# Fitting an antibody to a strand edge and its neighbouring helices

How does one antibody satisfy exposed backbone, greasy side chains and positive charge all at once? That was the problem posed by this site on a two-component transcriptional regulator from Pseudomonadota, where a strand edge lay near a hydrophobic patch and a group of arginines. Every structure and outcome here was computed, and none was confirmed by experiment.

The target was: MDTLTLDPSSHRVTVDGEALEMGPTEFRLLHFFMTHPERVYSRSQLLDRVWGRNTYVEERTVDVHILRLRKVLAPSGCDRFVQTVRGAGYRFSLQA

The starting antibody Fv was: VH: QVQLVESGGGVVRPGRSLRLSCAASGFTFSWHDMNWVRQAPGKGLEWVAYINDEGDEKYYRDSVKGRFTISRDDSKNTLYLQMNSLRTEDTAVYYCARMGETVSTSIGKLFAMDVWGLGTTVTVSS VL: DIVMTQSPLSLSVTPGEPASISCRSSQSLLHSNGNNYLDWYLQKPGHSPQLLIYLASNRFSGVPDRFSGSGSGTEYTLKISRVEAEDVGVYYCMQSLQRPPTFGQGTKLEIK

Folding the sequences together gives this model.
Amino acid sequence: MDTLTLDPSSHRVTVDGEALEMGPTEFRLLHFFMTHPERVYSRSQLLDRVWGRNTYVEERTVDVHILRLRKVLAPSGCDRFVQTVRGAGYRFSLQA
Amino acid sequence: QVQLVESGGGVVRPGRSLRLSCAASGFTFSWHDMNWVRQAPGKGLEWVAYINDEGDEKYYRDSVKGRFTISRDDSKNTLYLQMNSLRTEDTAVYYCARMGETVSTSIGKLFAMDVWGLGTTVTVSS
Amino acid sequence: DIVMTQSPLSLSVTPGEPASISCRSSQSLLHSNGNNYLDWYLQKPGHSPQLLIYLASNRFSGVPDRFSGSGSGTEYTLKISRVEAEDVGVYYCMQSLQRPPTFGQGTKLEIK
Repeated sequence: MDTLTLDPSSHRVTVDGEALEMGPTEFRLLHFFMTHPERVYSRSQLLDRVWGRNTYVEERTVDVHILRLRKVLAPSGCDRFVQTVRGAGYRFSLQA
Repeated sequence: QVQLVESGGGVVRPGRSLRLSCAASGFTFSWHDMNWVRQAPGKGLEWVAYINDEGDEKYYRDSVKGRFTISRDDSKNTLYLQMNSLRTEDTAVYYCARMGETVSTSIGKLFAMDVWGLGTTVTVSS
Repeated sequence: DIVMTQSPLSLSVTPGEPASISCRSSQSLLHSNGNNYLDWYLQKPGHSPQLLIYLASNRFSGVPDRFSGSGSGTEYTLKISRVEAEDVGVYYCMQSLQRPPTFGQGTKLEIK
């Protein structure tokens, strides 16, 4: 199983030591998910936690960034950890 | 730049209360699990309490459970320790400490405390 | 609770010479993920603690390479290959495998 590692101090994401490049929002979203595995978060909860409470951002923006995050993770297969839970939101799960 | 500063220590009699604060700056406070660790005069380090970044998981050492309450206010970048029914054995320097940010699918969160505050002194004496 | 026992409790070292500090746990700190949940901290005189080593053998950012950690299960060692004056202080091991996290008693390192 590929080891996905995120280090906020260096702003680096790697899979088995190989760097992945992503935008700041995808980085923050991935960081949040990796530190809260197996929990389902609604779009509004993700806005609060990742964008902050004082942001002027629509909930559908979350879907755009989930898609972008999945695209960055896809070559490594780590996109499988970012799961849609129909009618509820998104989850980061190692139990694919 | 990354900094934790405790305040609220003092000299109090047994049975009284104190509230410690820990002001965070130079990092995204809401991303980090936090701890209180204490050190009695001339003694070693002793973990006191933990709160996760969401604020919904809290753990305490047995000797303070029921008397101390850890809390956080992410809008103020501040960690708190409410200390009630203080005892002489609670006399110590109290540090707040940040859990490290590195995370991987193989180890989860890094549980090492990578940033420590300057400490605030609590003296409980009659 | 997991009891952490350090030895020696005090150590006097000539500058440039090696130093070694042992830490023993009352239970294995080896997790099923293959990592040993043992960290090392240094508290310099008049200062708050600082992280040196995490997960038994990983140097924290900015820690000089003269510091190394090793061990597995119940026995762990921190080594300083050549002690320098700034290494003076009290060294603590800590386990983070089980709640509550627990520290060793500390090892005071001094310069002869």

Numbering runs sequentially along each chain. Binder residues carry their chain name, VH or VL, and unlabelled residues belong to the target.

The starting contacts came from VH. In CDR-H3, VH Val103 and VH Thr105 paired their backbones with Leu6 and Leu4. In CDR-H2, VH Asp53 and VH Glu54 faced His36 and the arginines, while VH Trp31 in CDR-H1 rested against Arg28 and His31. Each round began from the best design so far, the template, and was compared with it.

## 1. VH Ser106Arg

VH Ser106Arg was expected to raise affinity for the target, and it entered the template. Both side chains at this CDR-H3 position only grazed Thr3, so the contacts did not explain the gain.

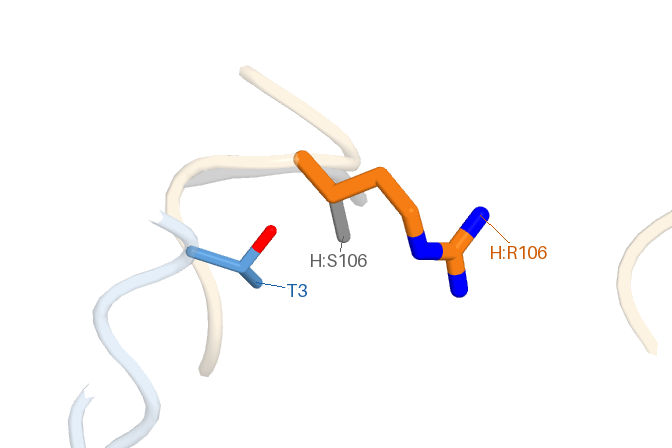
VH Ser106Arg is shown beside Thr3, with the old side chain gray, the new one orange and target residues blue. The close-ups each come from a single predicted structure, whose polar contacts are dashed; a bond that most other predictions lack is treated as absent in the text.

## 2. VH Glu54Asp and VH Glu101Leu

VH Glu54Asp with VH Glu101Leu probably left the antibody binding more tightly, and both were carried forward. The shorter acid kept the salt bridges to Arg39 and Arg49 and added a hydrogen bond to His36. Where the glutamate in CDR-H3 had hydrogen-bonded to His31 and touched Thr35, leucine lay against Pro8 and His31, bonding to the latter through its backbone. A nonpolar side chain plausibly suited those rings, but neither substitution could be credited alone.

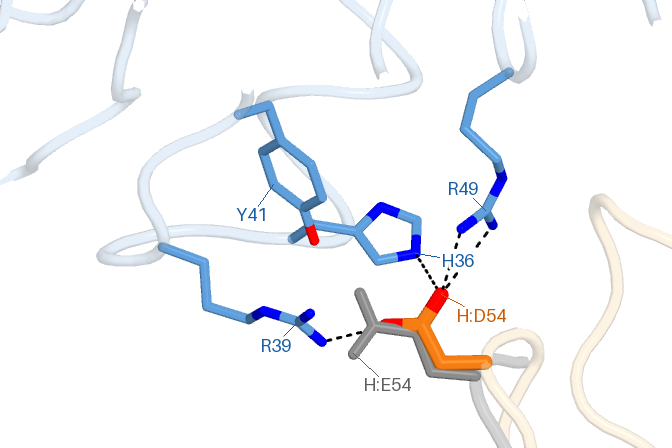
VH Glu54Asp is shown with His36, Arg39, Tyr41 and Arg49, the old binder overlaid on the new pose.

## 3. VH Ser104Ala

Had VH Ser104Ala been made, binding would probably have been severely compromised, so serine stayed. Both residues leaned on Thr5 in the target strand. The hydroxyl may have helped shape CDR-H3, although no contact change accounted for the loss.

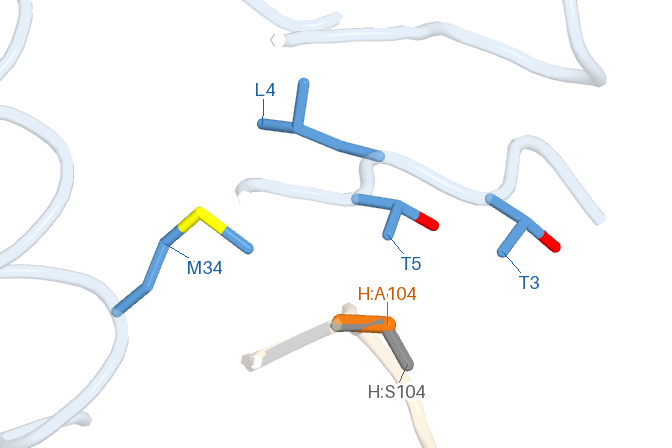
VH Ser104Ala is shown with Thr3, Leu4, Thr5 and Met34.

## 4. VH Ser30Thr and VH Ser104Arg

VH Ser30Thr with VH Ser104Arg was expected to lower affinity sharply, and the template stood. Threonine brought a previously uninvolved CDR-H1 position just within reach of Arg49. Arginine kept the Thr5 contact, added a hydrogen bond there and reached Thr3, but VH Asp54 lost its bond to His36. Extra local contacts did not guarantee a better interface.

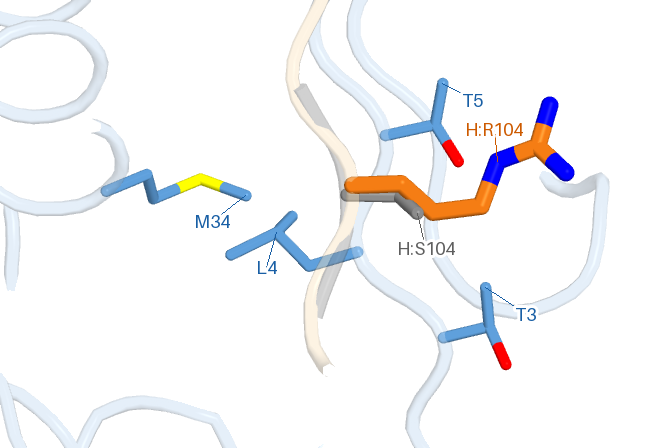
VH Ser104Arg is shown with Thr3, Leu4, Thr5 and Met34.

## 5. VH Asp54Tyr and VH Leu101His

VH Asp54Tyr with VH Leu101His probably left the antibody binding far less tightly, and neither was kept. Tyrosine lay against Arg49 and hydrogen-bonded to Arg53, but gave up the salt bridges and the His36 bond. Histidine kept Pro8 while trading His31 for a bond to Ser9. Removing negative charge beside arginines was a likely cost, though not an isolated one.

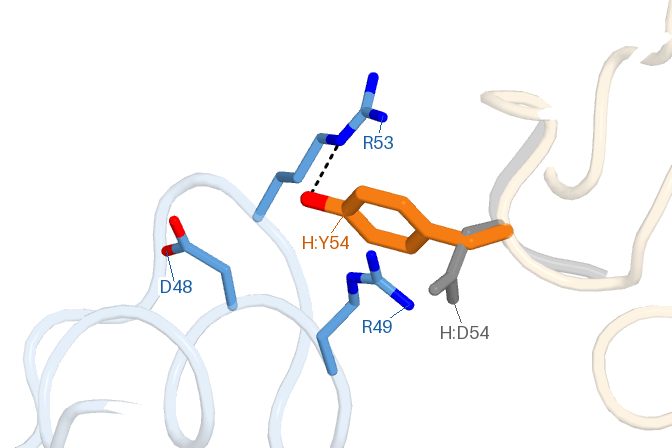
VH Asp54Tyr is shown with Asp48, Arg49 and Arg53, the old binder overlaid on the new pose.

## 6. VH Asp54Tyr and VH Arg106Leu

Had VH Asp54Tyr been paired with VH Arg106Leu, binding would probably have suffered greatly, so the template remained. Tyrosine spread across Arg39, Tyr41, Gln45 and Arg49 and bonded to Asp48, again without salt bridges. Leucine lost the Thr3 hydrogen bond that arginine made in this template, and VH Leu101 left Pro8 and His31. Broad packing seemed a poor replacement for charge pairing.

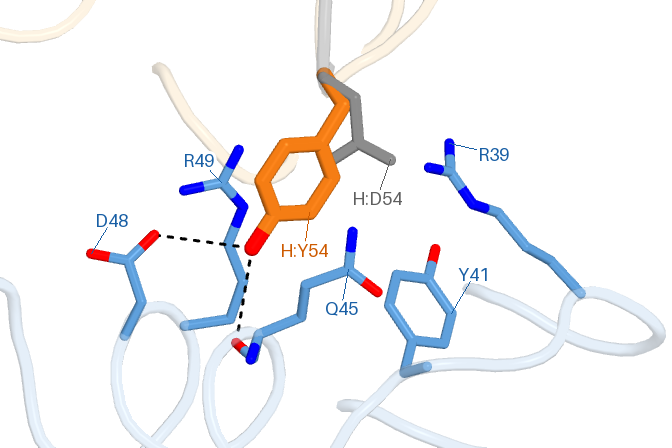
VH Asp54Tyr is shown with Arg39, Tyr41, Gln45, Asp48 and Arg49, the old binder overlaid on the new pose.

## 7. VH Gly100Asn and VH Thr102Val

VH Gly100Asn with VH Thr102Val was expected to raise affinity, and both joined the template. Valine settled against Asp7, where threonine had only brushed Leu6, Asp7 and Pro8. Asparagine, like glycine, made no lasting target contact. Replacing glycine might have stiffened CDR-H3, but the two effects could not be separated.

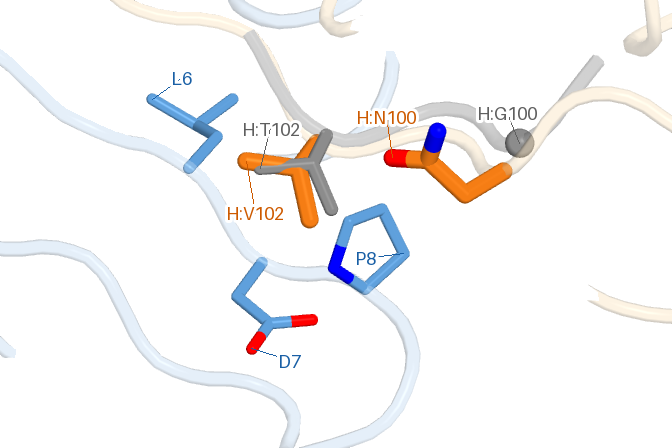
VH Thr102Val and VH Gly100Asn are shown with Leu6, Asp7 and Pro8.

## 8. VH Asp56Trp and VH Arg106Tyr

VH Asp56Trp with VH Arg106Tyr probably left the antibody binding less tightly, and both were dropped. In CDR-H2, tryptophan lost aspartate's glancing contact with Arg39. Tyrosine rested on Thr3, whereas arginine had lain against Met1, and the bond from VH Asp54 to His36 disappeared. Either substitution could have been responsible.

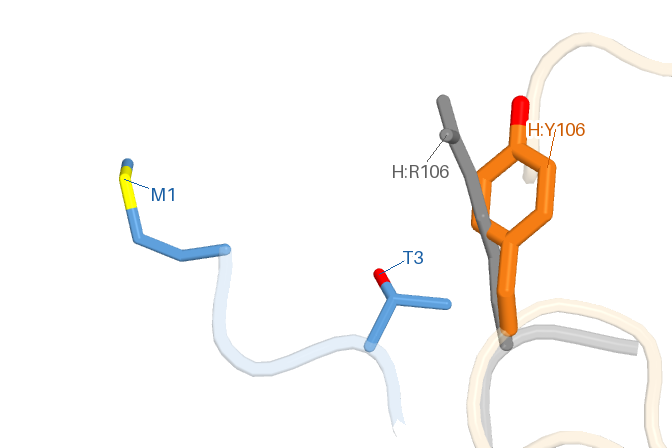
VH Arg106Tyr is shown with Met1 and Thr3.

## 9. VH His32Phe

With VH His32Phe, binding would probably have been badly compromised, so histidine stayed. Neither residue held a steady target contact, yet VH Leu101 lost its backbone bond to His31. This CDR-H1 position may therefore have supported CDR-H3 indirectly.

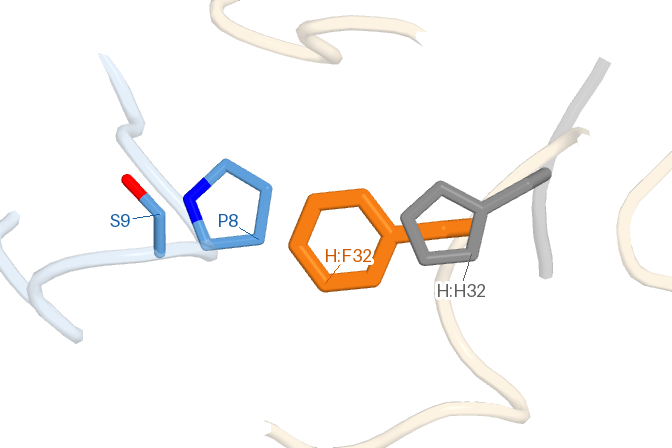
VH His32Phe is shown with Pro8 and Ser9.

## 10. VH Asp54Glu and VH Leu101Arg

VH Asp54Glu with VH Leu101Arg was expected to leave affinity about the same, and the template was retained. Aspartate had by now been engaging only His36 and Arg49; glutamate formed salt bridges with Arg39 and Arg49 and hydrogen-bonded to Tyr41 instead of His36. Arginine preserved leucine's packing and backbone bond while adding a hydrogen bond to His31. Its long hydrocarbon stem plausibly stood in for leucine.

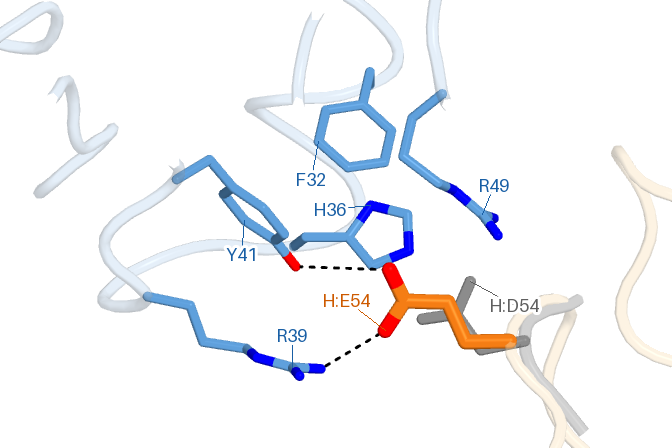
VH Asp54Glu is shown with Phe32, His36, Arg39, Tyr41 and Arg49.

## 11. VH Asp54Tyr and VH Thr105Phe

VH Asp54Tyr with VH Thr105Phe probably left binding far weaker, and the pair was rejected. The antibody could no longer be placed reliably. Threonine had hydrogen-bonded to the backbone of Asp2 and Leu4 while nestling against Phe81, Phe92 and Leu94. Phenylalanine lacked the hydroxyl and may have been too large, but the accompanying tyrosine had already featured in large losses.

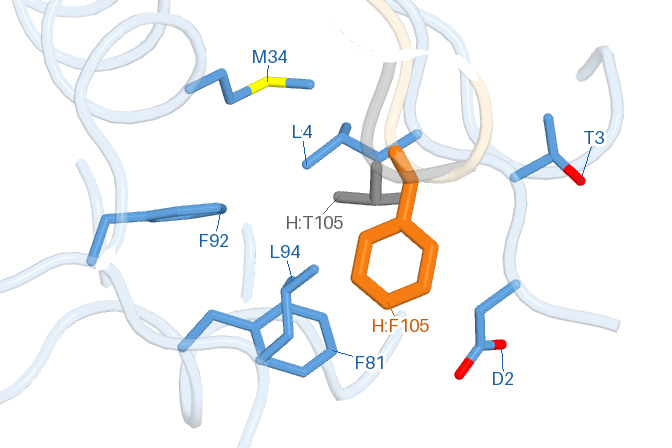
VH Thr105Phe is shown with Asp2, Leu4, Phe81, Phe92 and Leu94.

## 12. VH Asp53Leu

Had VH Asp53Leu been made, binding would probably have been greatly impaired, so aspartate remained. No trustworthy pose emerged. Leucine could not have reproduced aspartate's hydrogen bond to His36, which suggested a need for polarity here.

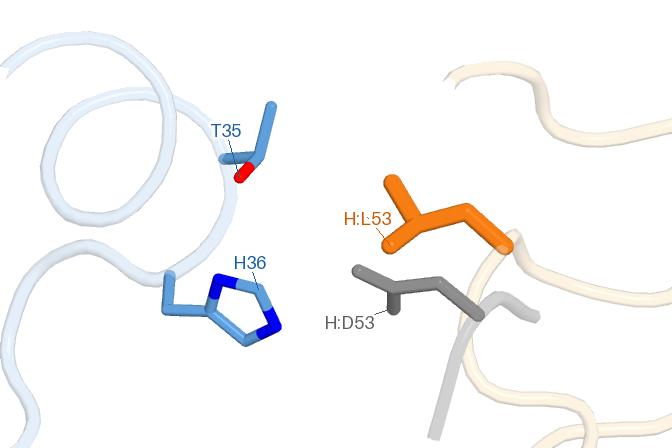
VH Asp53Leu is shown with Thr35 and His36.

## 13. VH Leu101Ile and VH Val102Gln

VH Leu101Ile with VH Val102Gln was expected to lower affinity, and neither was adopted. Isoleucine kept the interactions with Pro8 and His31, and glutamine still touched Asp7. The contacts left the decline unexplained.

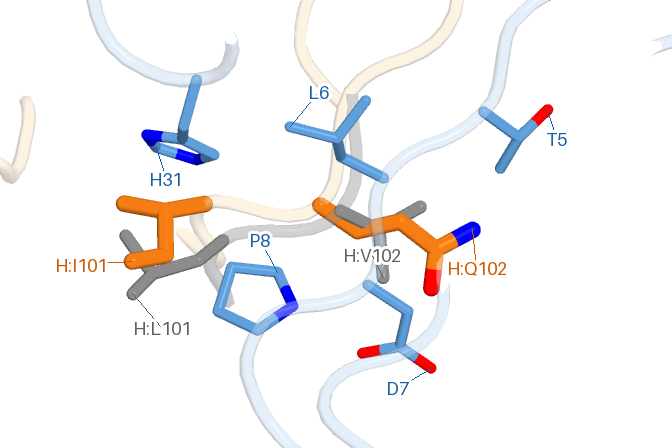
VH Leu101Ile and VH Val102Gln are shown with Asp7, Pro8 and His31.

## 14. VH Leu101Gln

VH Leu101Gln probably left the antibody binding much less tightly, so leucine stayed. Glutamine still met Pro8 but lost both the packing and the backbone bond at His31, which VH Trp31 now touched. Since leucine and arginine had each held His31, glutamine perhaps offered too little hydrocarbon surface to seat the loop.

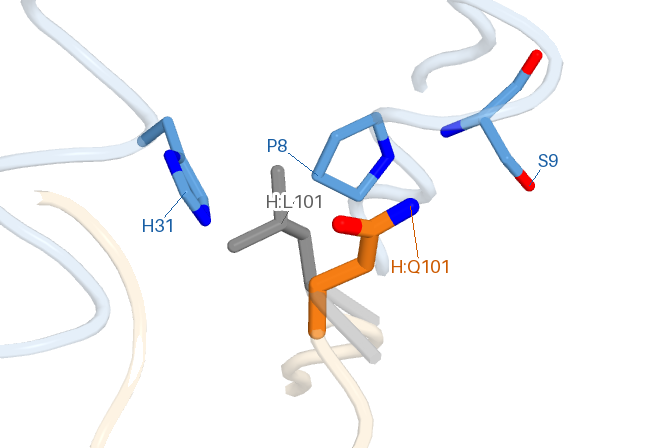
VH Leu101Gln is shown with Pro8, Ser9 and His31.

## 15. VH Val102Pro and VH Val103Leu

With VH Val102Pro and VH Val103Leu, binding would probably have been severely weakened, and the template stood. The pose shifted: proline met Thr35 and Pro37 instead of Asp7, while leucine kept the Leu6 backbone bond but exchanged Met34 and Thr35 for Pro8. VH Leu101 lost Pro8 and its bond to His31. Proline's constrained backbone or leucine's extra bulk may have displaced the loop.

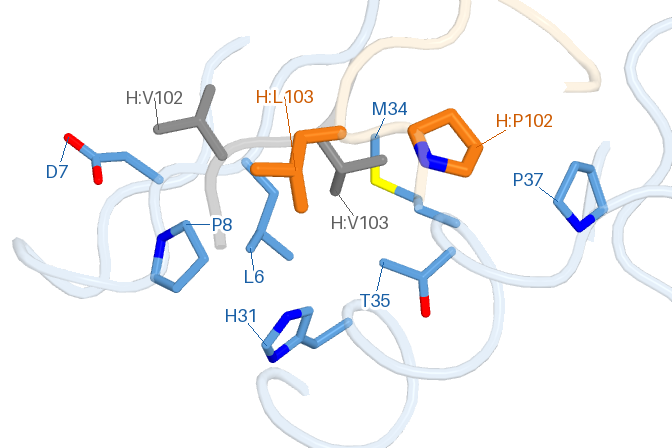
VH Val103Leu and VH Val102Pro are shown with Leu6, Asp7, Pro8, Met34, Thr35 and Pro37.

## 16. VH Lys109Leu

VH Lys109Leu was expected to lower affinity steeply and was discarded. Lysine had reached from CDR-H3 to rest on Thr35, whereas the variant had no dependable pose. Length or charge may have mattered, but that modest contact hardly explained so large a loss.

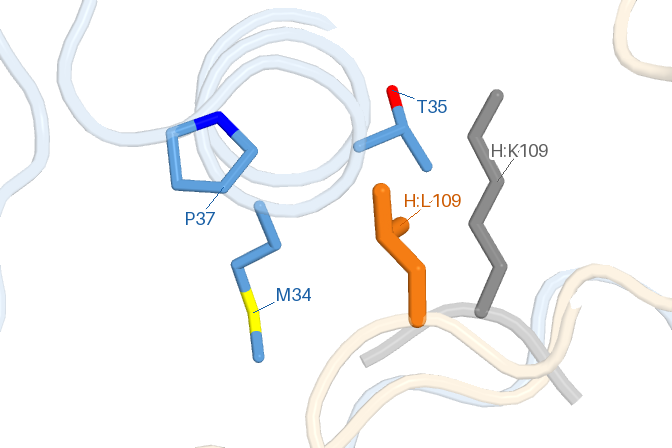
VH Lys109Leu is shown with Met34, Thr35 and Pro37.

## 17. VH Trp31Tyr and VH Val103Thr

VH Trp31Tyr with VH Val103Thr probably left the antibody binding far less tightly, and neither was kept. The pose was too uncertain to interpret. A smaller ring might have covered Arg28 less well, or a hydroxyl might have disrupted the packing that valine made against Met34 and Thr35.

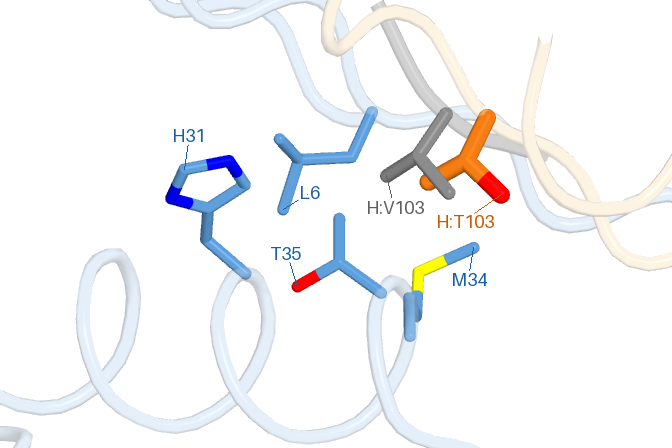
VH Val103Thr is shown with Leu6, His31, Met34 and Thr35.

## What the predictions favored

The best design was the template from round 7, predicted to bind far better than the start. It carried VH Glu54Asp, VH Gly100Asn, VH Glu101Leu, VH Thr102Val and VH Ser106Arg.

Its sequence was: VH: QVQLVESGGGVVRPGRSLRLSCAASGFTFSWHDMNWVRQAPGKGLEWVAYINDDGDEKYYRDSVKGRFTISRDDSKNTLYLQMNSLRTEDTAVYYCARMNLVVSTRIGKLFAMDVWGLGTTVTVSS VL: DIVMTQSPLSLSVTPGEPASISCRSSQSLLHSNGNNYLDWYLQKPGHSPQLLIYLASNRFSGVPDRFSGSGSGTEYTLKISRVEAEDVGVYYCMQSLQRPPTFGQGTKLEIK

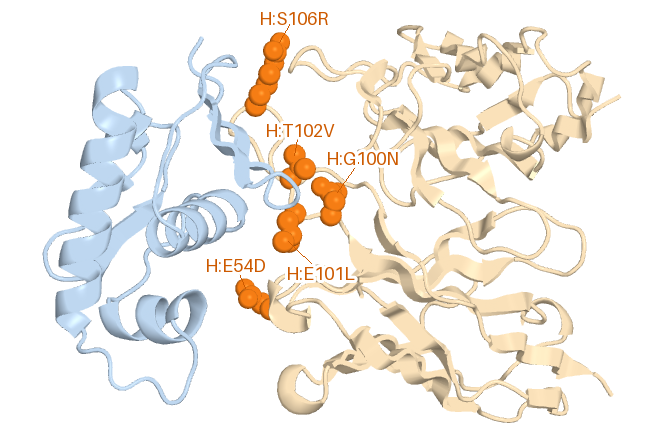
The whole final complex is shown with the target pale blue, the binder pale orange and the substituted side chains as orange spheres.

The predictions favored a CDR-H3 laid along the target strand, with compact VH Val103 and VH Thr105 combining backbone pairing with close packing, and serine between them. At VH position 101 they favored leucine against Pro8 and His31, with arginine tolerated in a paired substitution. Variants that lost the backbone bond to His31 fared much worse, although keeping it was not sufficient.

In CDR-H2 they favored acids: VH Asp53 at His36, and aspartate or glutamate at VH position 54 facing the arginines. They also supported keeping VH His32 and VH Lys109 and, less directly, VH Trp31. VH Arg106 helped on its own, whereas VH Asn100 and VH Val102 were tested only together.

The changes to avoid, on these predictions, were replacing those acids with bulky neutral residues, putting glutamine at VH position 101, swapping VH Ser104 for alanine or arginine and, more tentatively, enlarging the residues that paired with the strand.